The target was the ATP-binding protein of an ABC transporter from Actinomycetes, the kind of subunit that hydrolyses ATP to drive transport across a membrane. The binder was an 80-residue, largely helical miniprotein. All structures and binding effects described here came from computation, not from measurement.

Target sequence: MDRTSALSVERATVTFDGVTAVDDVTFSVPRGVTQAVIGPNGAGKTTLVNLVCGLEAGTGVIRLGDVAISGLRPDRRAAAGLARSFQTPILCPDLGVLDNIRVGAPRAAARDAARVRELLDALGIEAPPGAPVDTLTHRDRRLVEIARALLRGPSVLILDEPAAGLGQAEADSMMAAVVETVSATGGTIVIIEHNMDLISTWADRVLVLDRGRVLAEGTPREIRADAAVVEAYLGGEWS

Starting binder: DDDDEFDEEELKINYKLIKLIVKKKEQFNEFSPRMKKQTIKIYEILEEFLKSGDIKKFLKNIKKDFGSIESFQNYIYLVI

Structure prediction before any mutation:
Amino acid sequence: MDRTSALSVERATVTFDGVTAVDDVTFSVPRGVTQAVIGPNGAGKTTLVNLVCGLEAGTGVIRLGDVAISGLRPDRRAAAGLARSFQTPILCPDLGVLDNIRVGAPRAAARDAARVRELLDALGIEAPPGAPVDTLTHRDRRLVEIARALLRGPSVLILDEPAAGLGQAEADSMMAAVVETVSATGGTIVIIEHNMDLISTWADRVLVLDRGRVLAEGTPREIRADAAVVEAYLGGEWS
Amino acid sequence: DDDDEFDEEELKINYKLIKLIVKKKEQFNEFSPRMKKQTIKIYEILEEFLKSGDIKKFLKNIKKDFGSIESFQNYIYLVI
Repeated sequence: MDRTSALSVERATVTFDGVTAVDDVTFSVPRGVTQAVIGPNGAGKTTLVNLVCGLEAGTGVIRLGDVAISGLRPDRRAAAGLARSFQTPILCPDLGVLDNIRVGAPRAAARDAARVRELLDALGIEAPPGAPVDTLTHRDRRLVEIARALLRGPSVLILDEPAAGLGQAEADSMMAAVVETVSATGGTIVIIEHNMDLISTWADRVLVLDRGRVLAEGTPREIRADAAVVEAYLGGEWS
Repeated sequence: DDDDEFDEEELKINYKLIKLIVKKKEQFNEFSPRMKKQTIKIYEILEEFLKSGDIKKFLKNIKKDFGSIESFQNYIYLVI
């Protein structure tokens, strides 16, 4: 297996009552790379993420760095360095910005005031530490949730449709801050998205799923020119 | 172990967010039947703590099912 990979998935298969939702999927994500996973609804994206996170059972081998995680419970996968954000930001309205980032982190990380302030600064969260979260923009609410995930020190961060509900400018601003922050630490990002324009700007590599199988893999430029991808895209909507 | 303990205010803060995450995640995610059952179990533990305020019982239940508060938090943020 490629020892420079932050995440590797080998022959992943998930079947529900005879329907194969993920079918012999193999790919790897090098350390420090921003990897996009795209495809139409029903392509297997959510099932693949759930398999990696331990929310879904399947076959195949999944490694986080050198650690085989396929047999691990989700809490053990998180301890091994896997984190994710939610499609819709989940913030506690009873807590200010700072406390929304600190919540849920291990005690040592939650009390490391310097690290929390570094994350606030790096992500460009302008709201005061005590600001009520319901006064934040959609962009800043999303960044606070991502800061929470980053405070745990993950090696791989999975972003599940992080641009959902954001205008293009907000999505671009948010993704610029996230990619820059994670890249500065050598971290690795996996992005699940529909929006090819966003993916072209921020992703280094793209995996295209269709009906549970890998349709294409390459740079954003290569994927835009891929005949199979173009043909599949012309055959239907990506929604 | 000091790494497994939170003071009472930190635990209440974490707990409110965890409960919100558990409830929203269940409503919006397609989990397997087994994972939905585990999510409901987590919610029941949190509900019992909300009603009783019994921190010792809450920590005992979490330690029994997850081994530590940290493991519980990792489970919540990744699984749900």

The site on the target combined helices and loops. A largely hydrophobic stretch ran from F86 to L95, with V103 to P106 nearby, and L55 and P74 offered further nonpolar surface among charged residues such as D75, R107 and R152. The starting binder met this site mainly through its first and fifth helices.

## Variant 1: E10I/K16H/N74I

Binder E10 and K16 had formed salt bridges with target R111 and D94, while binder N74 rested against target D75 and A78. Checked in silico, E10I/K16H/N74I looked like a downgrade.

No reliable placement of the binder emerged. Removing the charges and putting a hydrocarbon beside an aspartate could each have hurt, but their effects could not be separated.

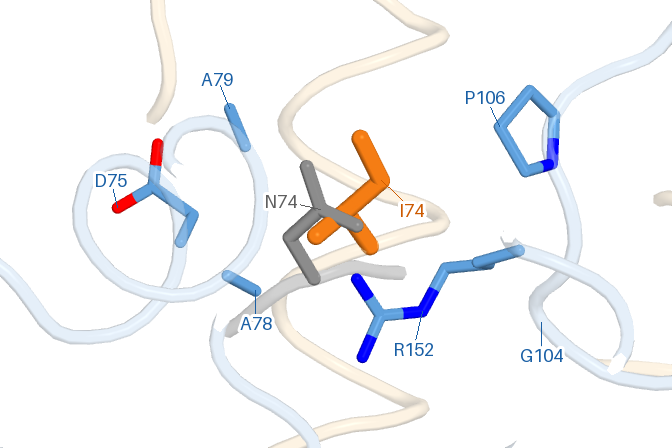
Binder swap N74I near target D75, A78 and R152, with the old side chain gray, the new one orange and target residues blue. Here and below, any dashes link polar atoms that lie close in one sampled model; the text goes by what most predictions agree on, which may be fewer bonds.

## Variant 2: Q73L

Binder Q73 had lain against target G104. Going by the prediction, Q73L was a non-event for binding, and the starting design stayed.

Leucine touched the same glycine, which suggested that this contact did not need glutamine's amide.

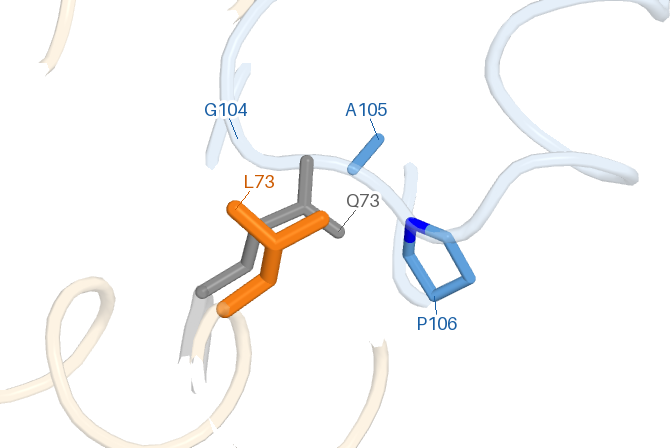
Binder swap Q73L beside target G104, A105 and P106.

## Variant 3: L17H/Q27V

Binder L17 had nestled against target L91 and V103, and binder Q27 had no lasting partner. With L17H/Q27V applied, predicted binding was enhanced, making this the best design so far.

H17 touched target C92 and L95, while V27 still made no consistent contact. Elsewhere, binder F31 and M35 reached target F86, and binder K25 paired with target E145, though some hydrogen bonds to the target backbone disappeared. This variant alone could not show which swap helped.

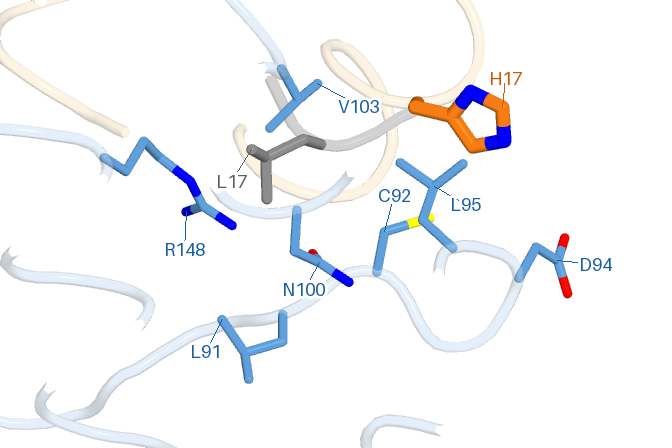
Binder swap L17H among target L91, C92, L95 and V103.

## Variant 4: L20V/V79W

Binder L20 had sat on target C92, and binder V79 only grazed target F86. L20V/V79W was predicted to be unfavorable for binding and was dropped.

The binder could not be positioned with any certainty. Valine may have been too short, or tryptophan too bulky, but there were no contacts to judge by.

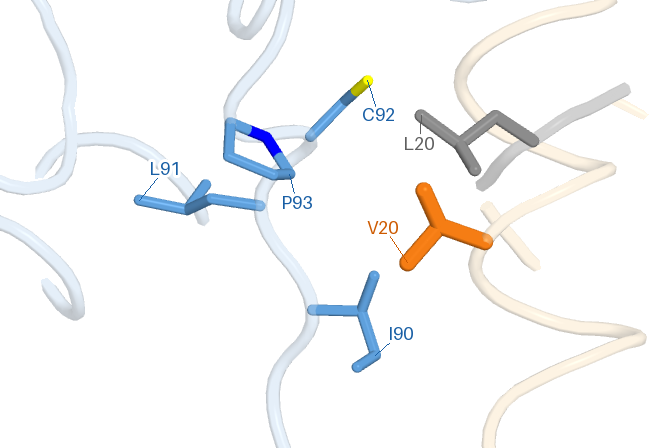
Binder swap L20V beside target I90, L91, C92 and P93.

## Variant 5: H17L

This swap restored leucine where binder H17 had touched target C92 and L95. In silico, H17L looked like an upgrade, and it became the best design so far.

L17 settled among target I90, L91, C92, V103 and R148, and binder I13 gained L95 and V103. This mostly nonpolar patch probably suited leucine better than a polar ring. The design now differed from the start only by Q27V, so that swap was itself a predicted gain.

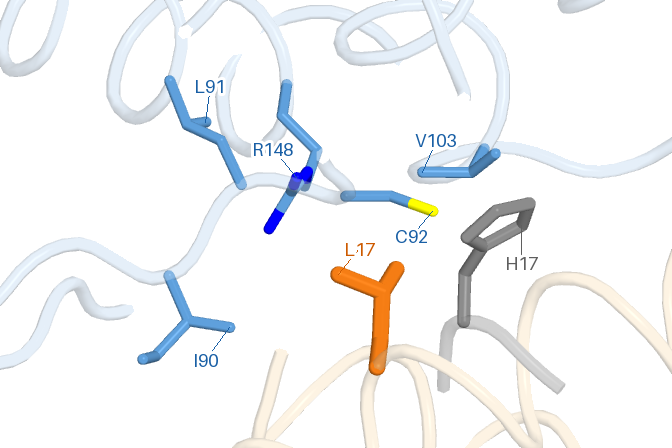
Binder swap H17L near target I90, L91, C92 and V103, with the old binder overlaid on the new pose.

## Variant 6: E5K/L20Y/E70D

Binder E5 had brushed target R107, binder L20 now leaned on target I90, and binder E70 had no regular partner. As I read the prediction, E5K/L20Y/E70D was a loss for binding, so it was set aside.

The backbone of K5 hydrogen-bonded to target R107, Y20 lay over target L91, C92 and P93, and D70 stayed free. Binder V27 and E30 lost contacts with target T88 and Q87, respectively, which may have outweighed the gains.

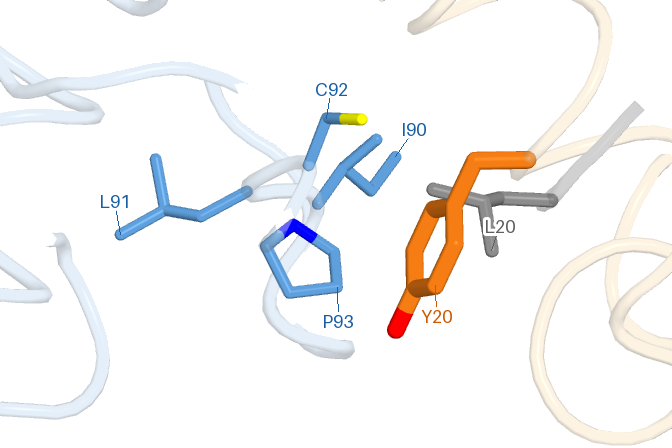
Binder swap L20Y beside target I90, L91, C92 and P93.

## Variant 7: D7T/L20Y/P33K

Binder D7 had made a salt bridge with target R111, binder L20 touched target I90, and binder P33 had no stable contact. With D7T/L20Y/P33K applied, predicted binding was roughly maintained, and the best design so far stood.

The binder shifted. T7 scarcely reached target R111, but binder E10 took over the salt bridge. Y20 again covered target L91 to P93, K33 found no partner, and binder L17 left target I90 and L91. Gains and losses seemed to cancel, so tyrosine at 20 could be tolerated in some company.

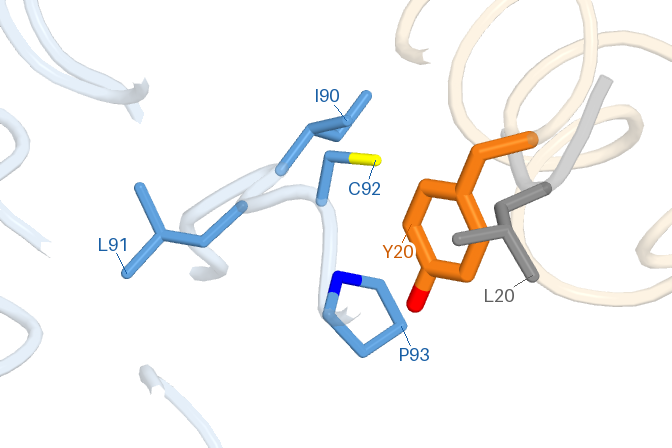
Binder swap L20Y near target I90 to P93, with the old binder overlaid on the new pose.

## Variant 8: E5R/E10N/Y77F

Binder E5 and E10 had only skimmed target R107. Binder Y77 lay along target G104 to P106 and R152, hydrogen-bonding to the A105 backbone and, through its own backbone, to R152. E5R/E10N/Y77F was computed to be unfavorable and was not kept.

R5 and N10 held no contacts. F77 kept the packing without the hydrogen bonds, and binder E30 lost bonds to the backbone of target Q87 and T88. The missing hydroxyl may have mattered, as may the loss of acids near an arginine.

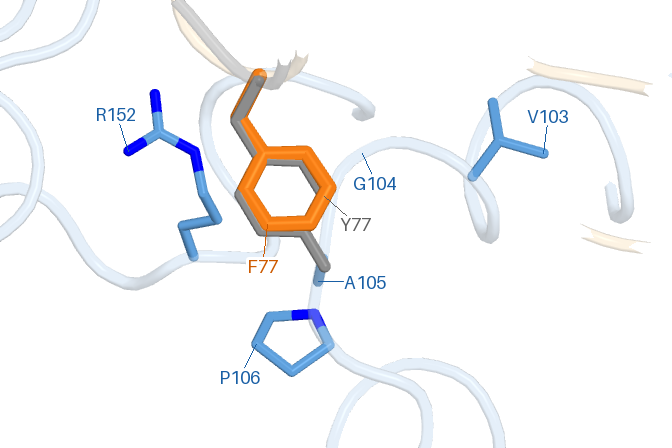
Binder swap Y77F against target G104, A105, P106 and R152.

## Variant 9: P33K

Binder P33, in the third helix, had made no lasting contact with the target. Checked alone in silico, P33K looked like a downgrade and was left out.

Lysine found no partner either, but the binder moved. Its L17 lost target I90 and L91, and its E9 came close to the like-charged target D99. Any effect was presumably indirect, since proline constrains the backbone in a way that lysine does not.

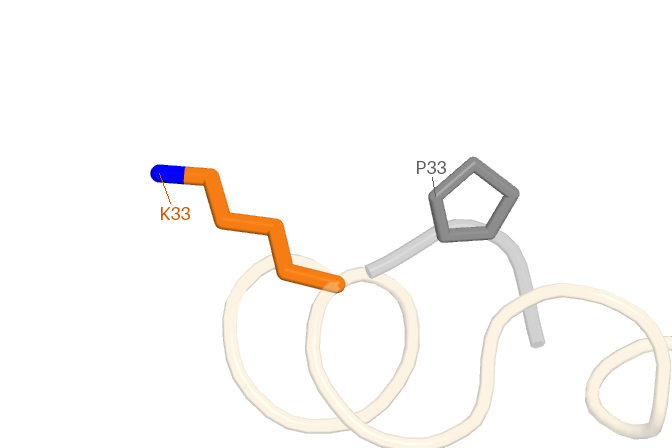
Binder swap P33K, with the old binder overlaid on the new pose and no target residue near enough to draw.

## Variant 10: L20E/E30D

Binder L20 had rested on target I90, while binder E30 hydrogen-bonded to the backbone of target Q87 and T88 and to the T88 side chain. By my reading, L20E/E30D was a large predicted loss for binding, and it was discarded.

E20 touched target P93, and D30 made no dependable contact. Aspartate, one methylene shorter than glutamate, probably could not reach the loop, and a charge at 20 likely suited its nonpolar surroundings poorly. Either or both could have been responsible.

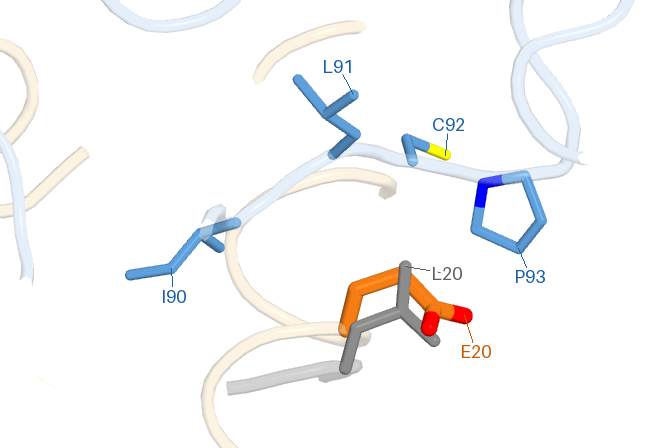
Binder swap L20E beside target I90, L91, C92 and P93.

## Variant 11: S71Y/Y77W

Binder S71 had hydrogen-bonded to target D75, and binder Y77 held target G104 to P106 and R152. With S71Y/Y77W applied, modelled binding was reduced, so neither swap was kept.

Y71 spread over target R73, P74 and D75 without serine's hydrogen bond. W77 bonded to the backbone of target V103 instead of A105 and let go of R152. The larger rings may have cost well-placed polar contacts.

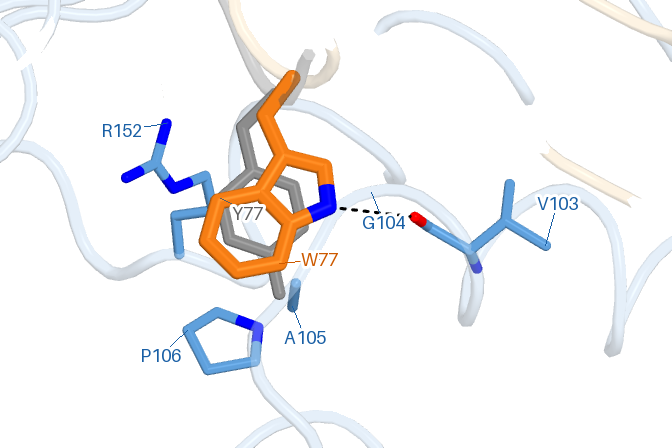
Binder swap Y77W near target V103 to P106 and R152.

## Variant 12: M35P

Binder M35 had lain against target L55 and F86. M35P was predicted to be unfavorable for binding and went no further.

Proline kept neither contact, and the binder shifted, taking its L17 off target I90 and L91. New salt bridges from binder E10 did not compensate. Proline probably lacked methionine's reach and, with no backbone NH, may also have disturbed the third helix.

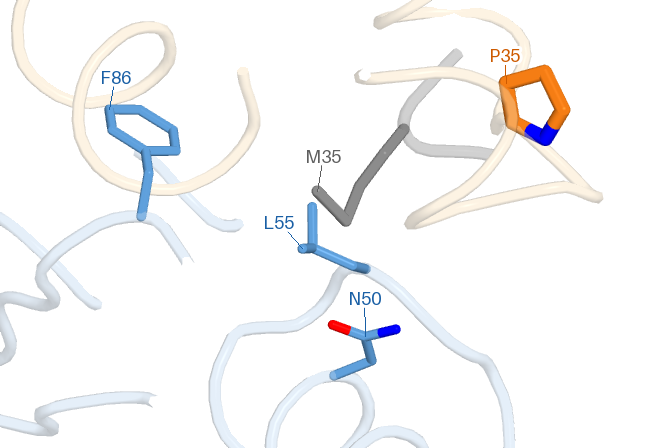
Binder swap M35P near target N50, L55 and F86.

## Variant 13: I18F/P33K

Neither I18 nor P33 of the binder had consistently touched the target. In silico, I18F/P33K looked like an upgrade, and it became the best design so far.

Neither new side chain engaged the target. The binder shifted, its E9 pairing with target R102 and its K16 reaching target L95, while its L17 again left target I90 and L91. Because P33K alone had fared worse, I18F seemed to make the difference, perhaps through packing within the binder. The contacts did not really explain it.

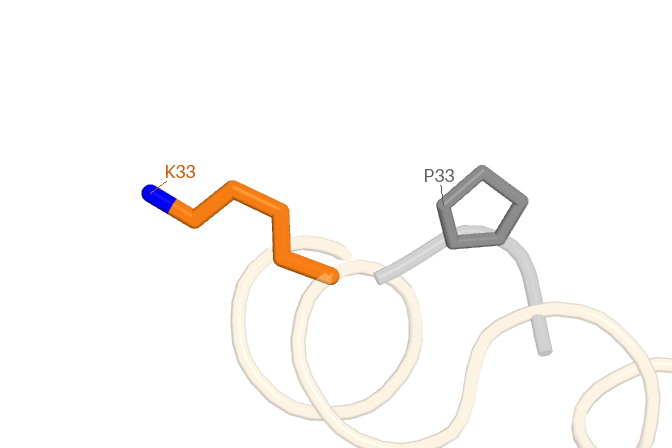
Binder swap P33K, with the old binder overlaid on the new pose and no target residue within drawing range.

## Variant 14: E70D/Q73L/N74D

Binder E70 had been free, and binder Q73 glanced off target G104 to P106. Binder N74 touched target D75 and A78 and hydrogen-bonded to R152. The way I saw the prediction, E70D/Q73L/N74D was a loss, and the best design so far remained.

D70 and D74 formed salt bridges with target R107 and R152, respectively, and L73 touched target G104. However, D74 also sat against the negative target D75, and binder V27 and E30 lost target I90. These costs may have exceeded the benefits.

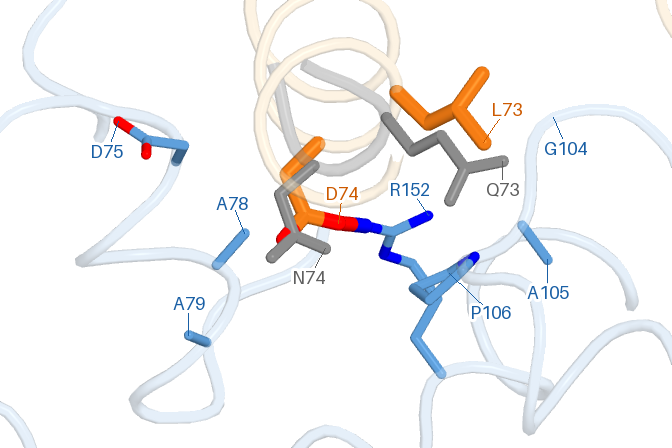
Binder swaps N74D and Q73L near target D75, A78, G104 and R152.

## Variant 15: E9D/N14Q/Y75W

Binder E9 had paired with target R102, and binder N14 bonded to the backbone of target G104. Binder Y75 lay on target R73, P74 and D75, hydrogen-bonding to R73 and D75. With E9D/N14Q/Y75W applied, computed binding was enhanced, giving a new best design so far.

D9 lost the salt bridge, while Q14 rested on target V103 and bonded to its backbone. W75 covered target L55, P74 and D75, still bonding to D75. The binder shifted, and its L17 regained target I90 but left V103. Tryptophan's broad ring and glutamine's extra reach plausibly helped, though neither was tested alone.

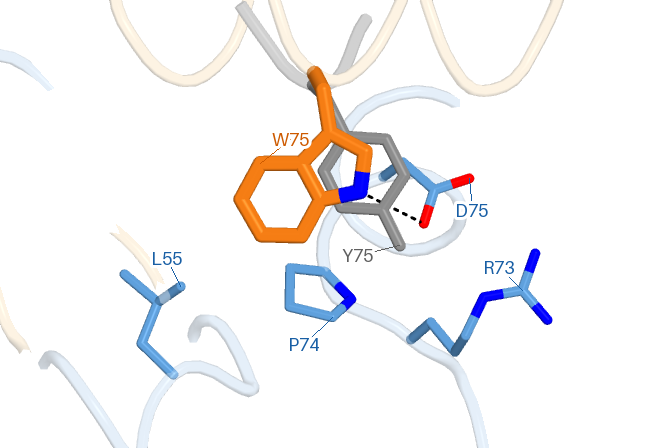
Binder swap Y75W among target L55, R73, P74 and D75.

## Variant 16: E70D/N74D

Binder E70 now formed a salt bridge with target R76, and binder N74 touched target D75 and A79. E70D/N74D was predicted to be unfavorable and was not adopted.

The aspartates again paired with target R107 and R152, but the binder moved, and its I13 and Q14 lost target V103. As in variant 14, new salt bridges came with lost packing and an acid beside target D75, which probably offset them.

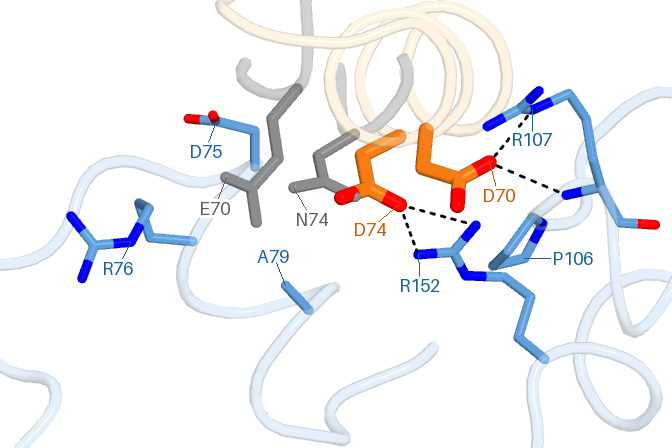
Binder swaps N74D and E70D near target D75, R76, R107 and R152.

## The overall best design

Variant 15 was the best overall, carrying E9D/N14Q/I18F/Q27V/P33K/Y75W. It was predicted to bind far better than the start, with a confidently modelled interface.

Final binder: DDDDEFDEDELKIQYKLFKLIVKKKEVFNEFSKRMKKQTIKIYEILEEFLKSGDIKKFLKNIKKDFGSIESFQNWIYLVI

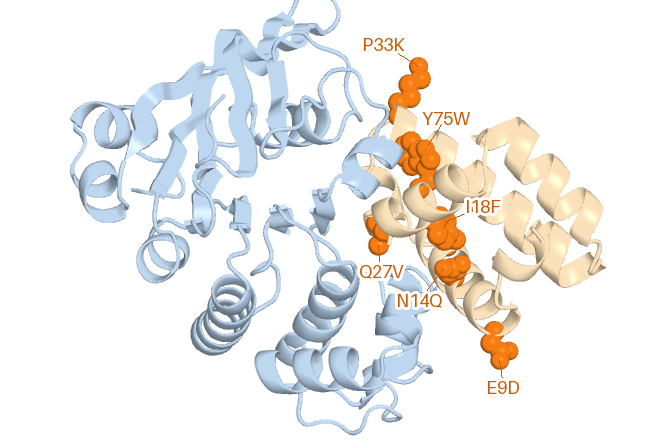
The final complex, with the target pale blue, the binder pale orange and side chains that differ from the start as orange spheres.

## What the predictions favored

The predictions favored a nonpolar face against target I90 to L95 and V103, supplied by binder I13, L17, L20 and I21. Leucine beat histidine at 17, and valine, which finally touched target T88 and I90, beat glutamine at 27. Binder F31 and M35 covered target F86, with methionine also reaching L55. Away from the interface, phenylalanine at 18 appeared useful alongside K33.

On the evidence of combined swaps, the target also seemed to prefer polar groups of the right length: glutamine at binder position 14 for the V103 backbone, glutamate at 30 for Q87 and T88, and serine at 71 and neutral asparagine at 74 beside D75. The favored aromatics were tryptophan at 75, over target L55 and P74, and tyrosine at 77, along target G104 to P106.

The predictions argued against proline at binder position 35, P33K on its own, paired aspartates at 70 and 74, and above all L20E with E30D. Extra salt bridges did not reliably make up for lost packing.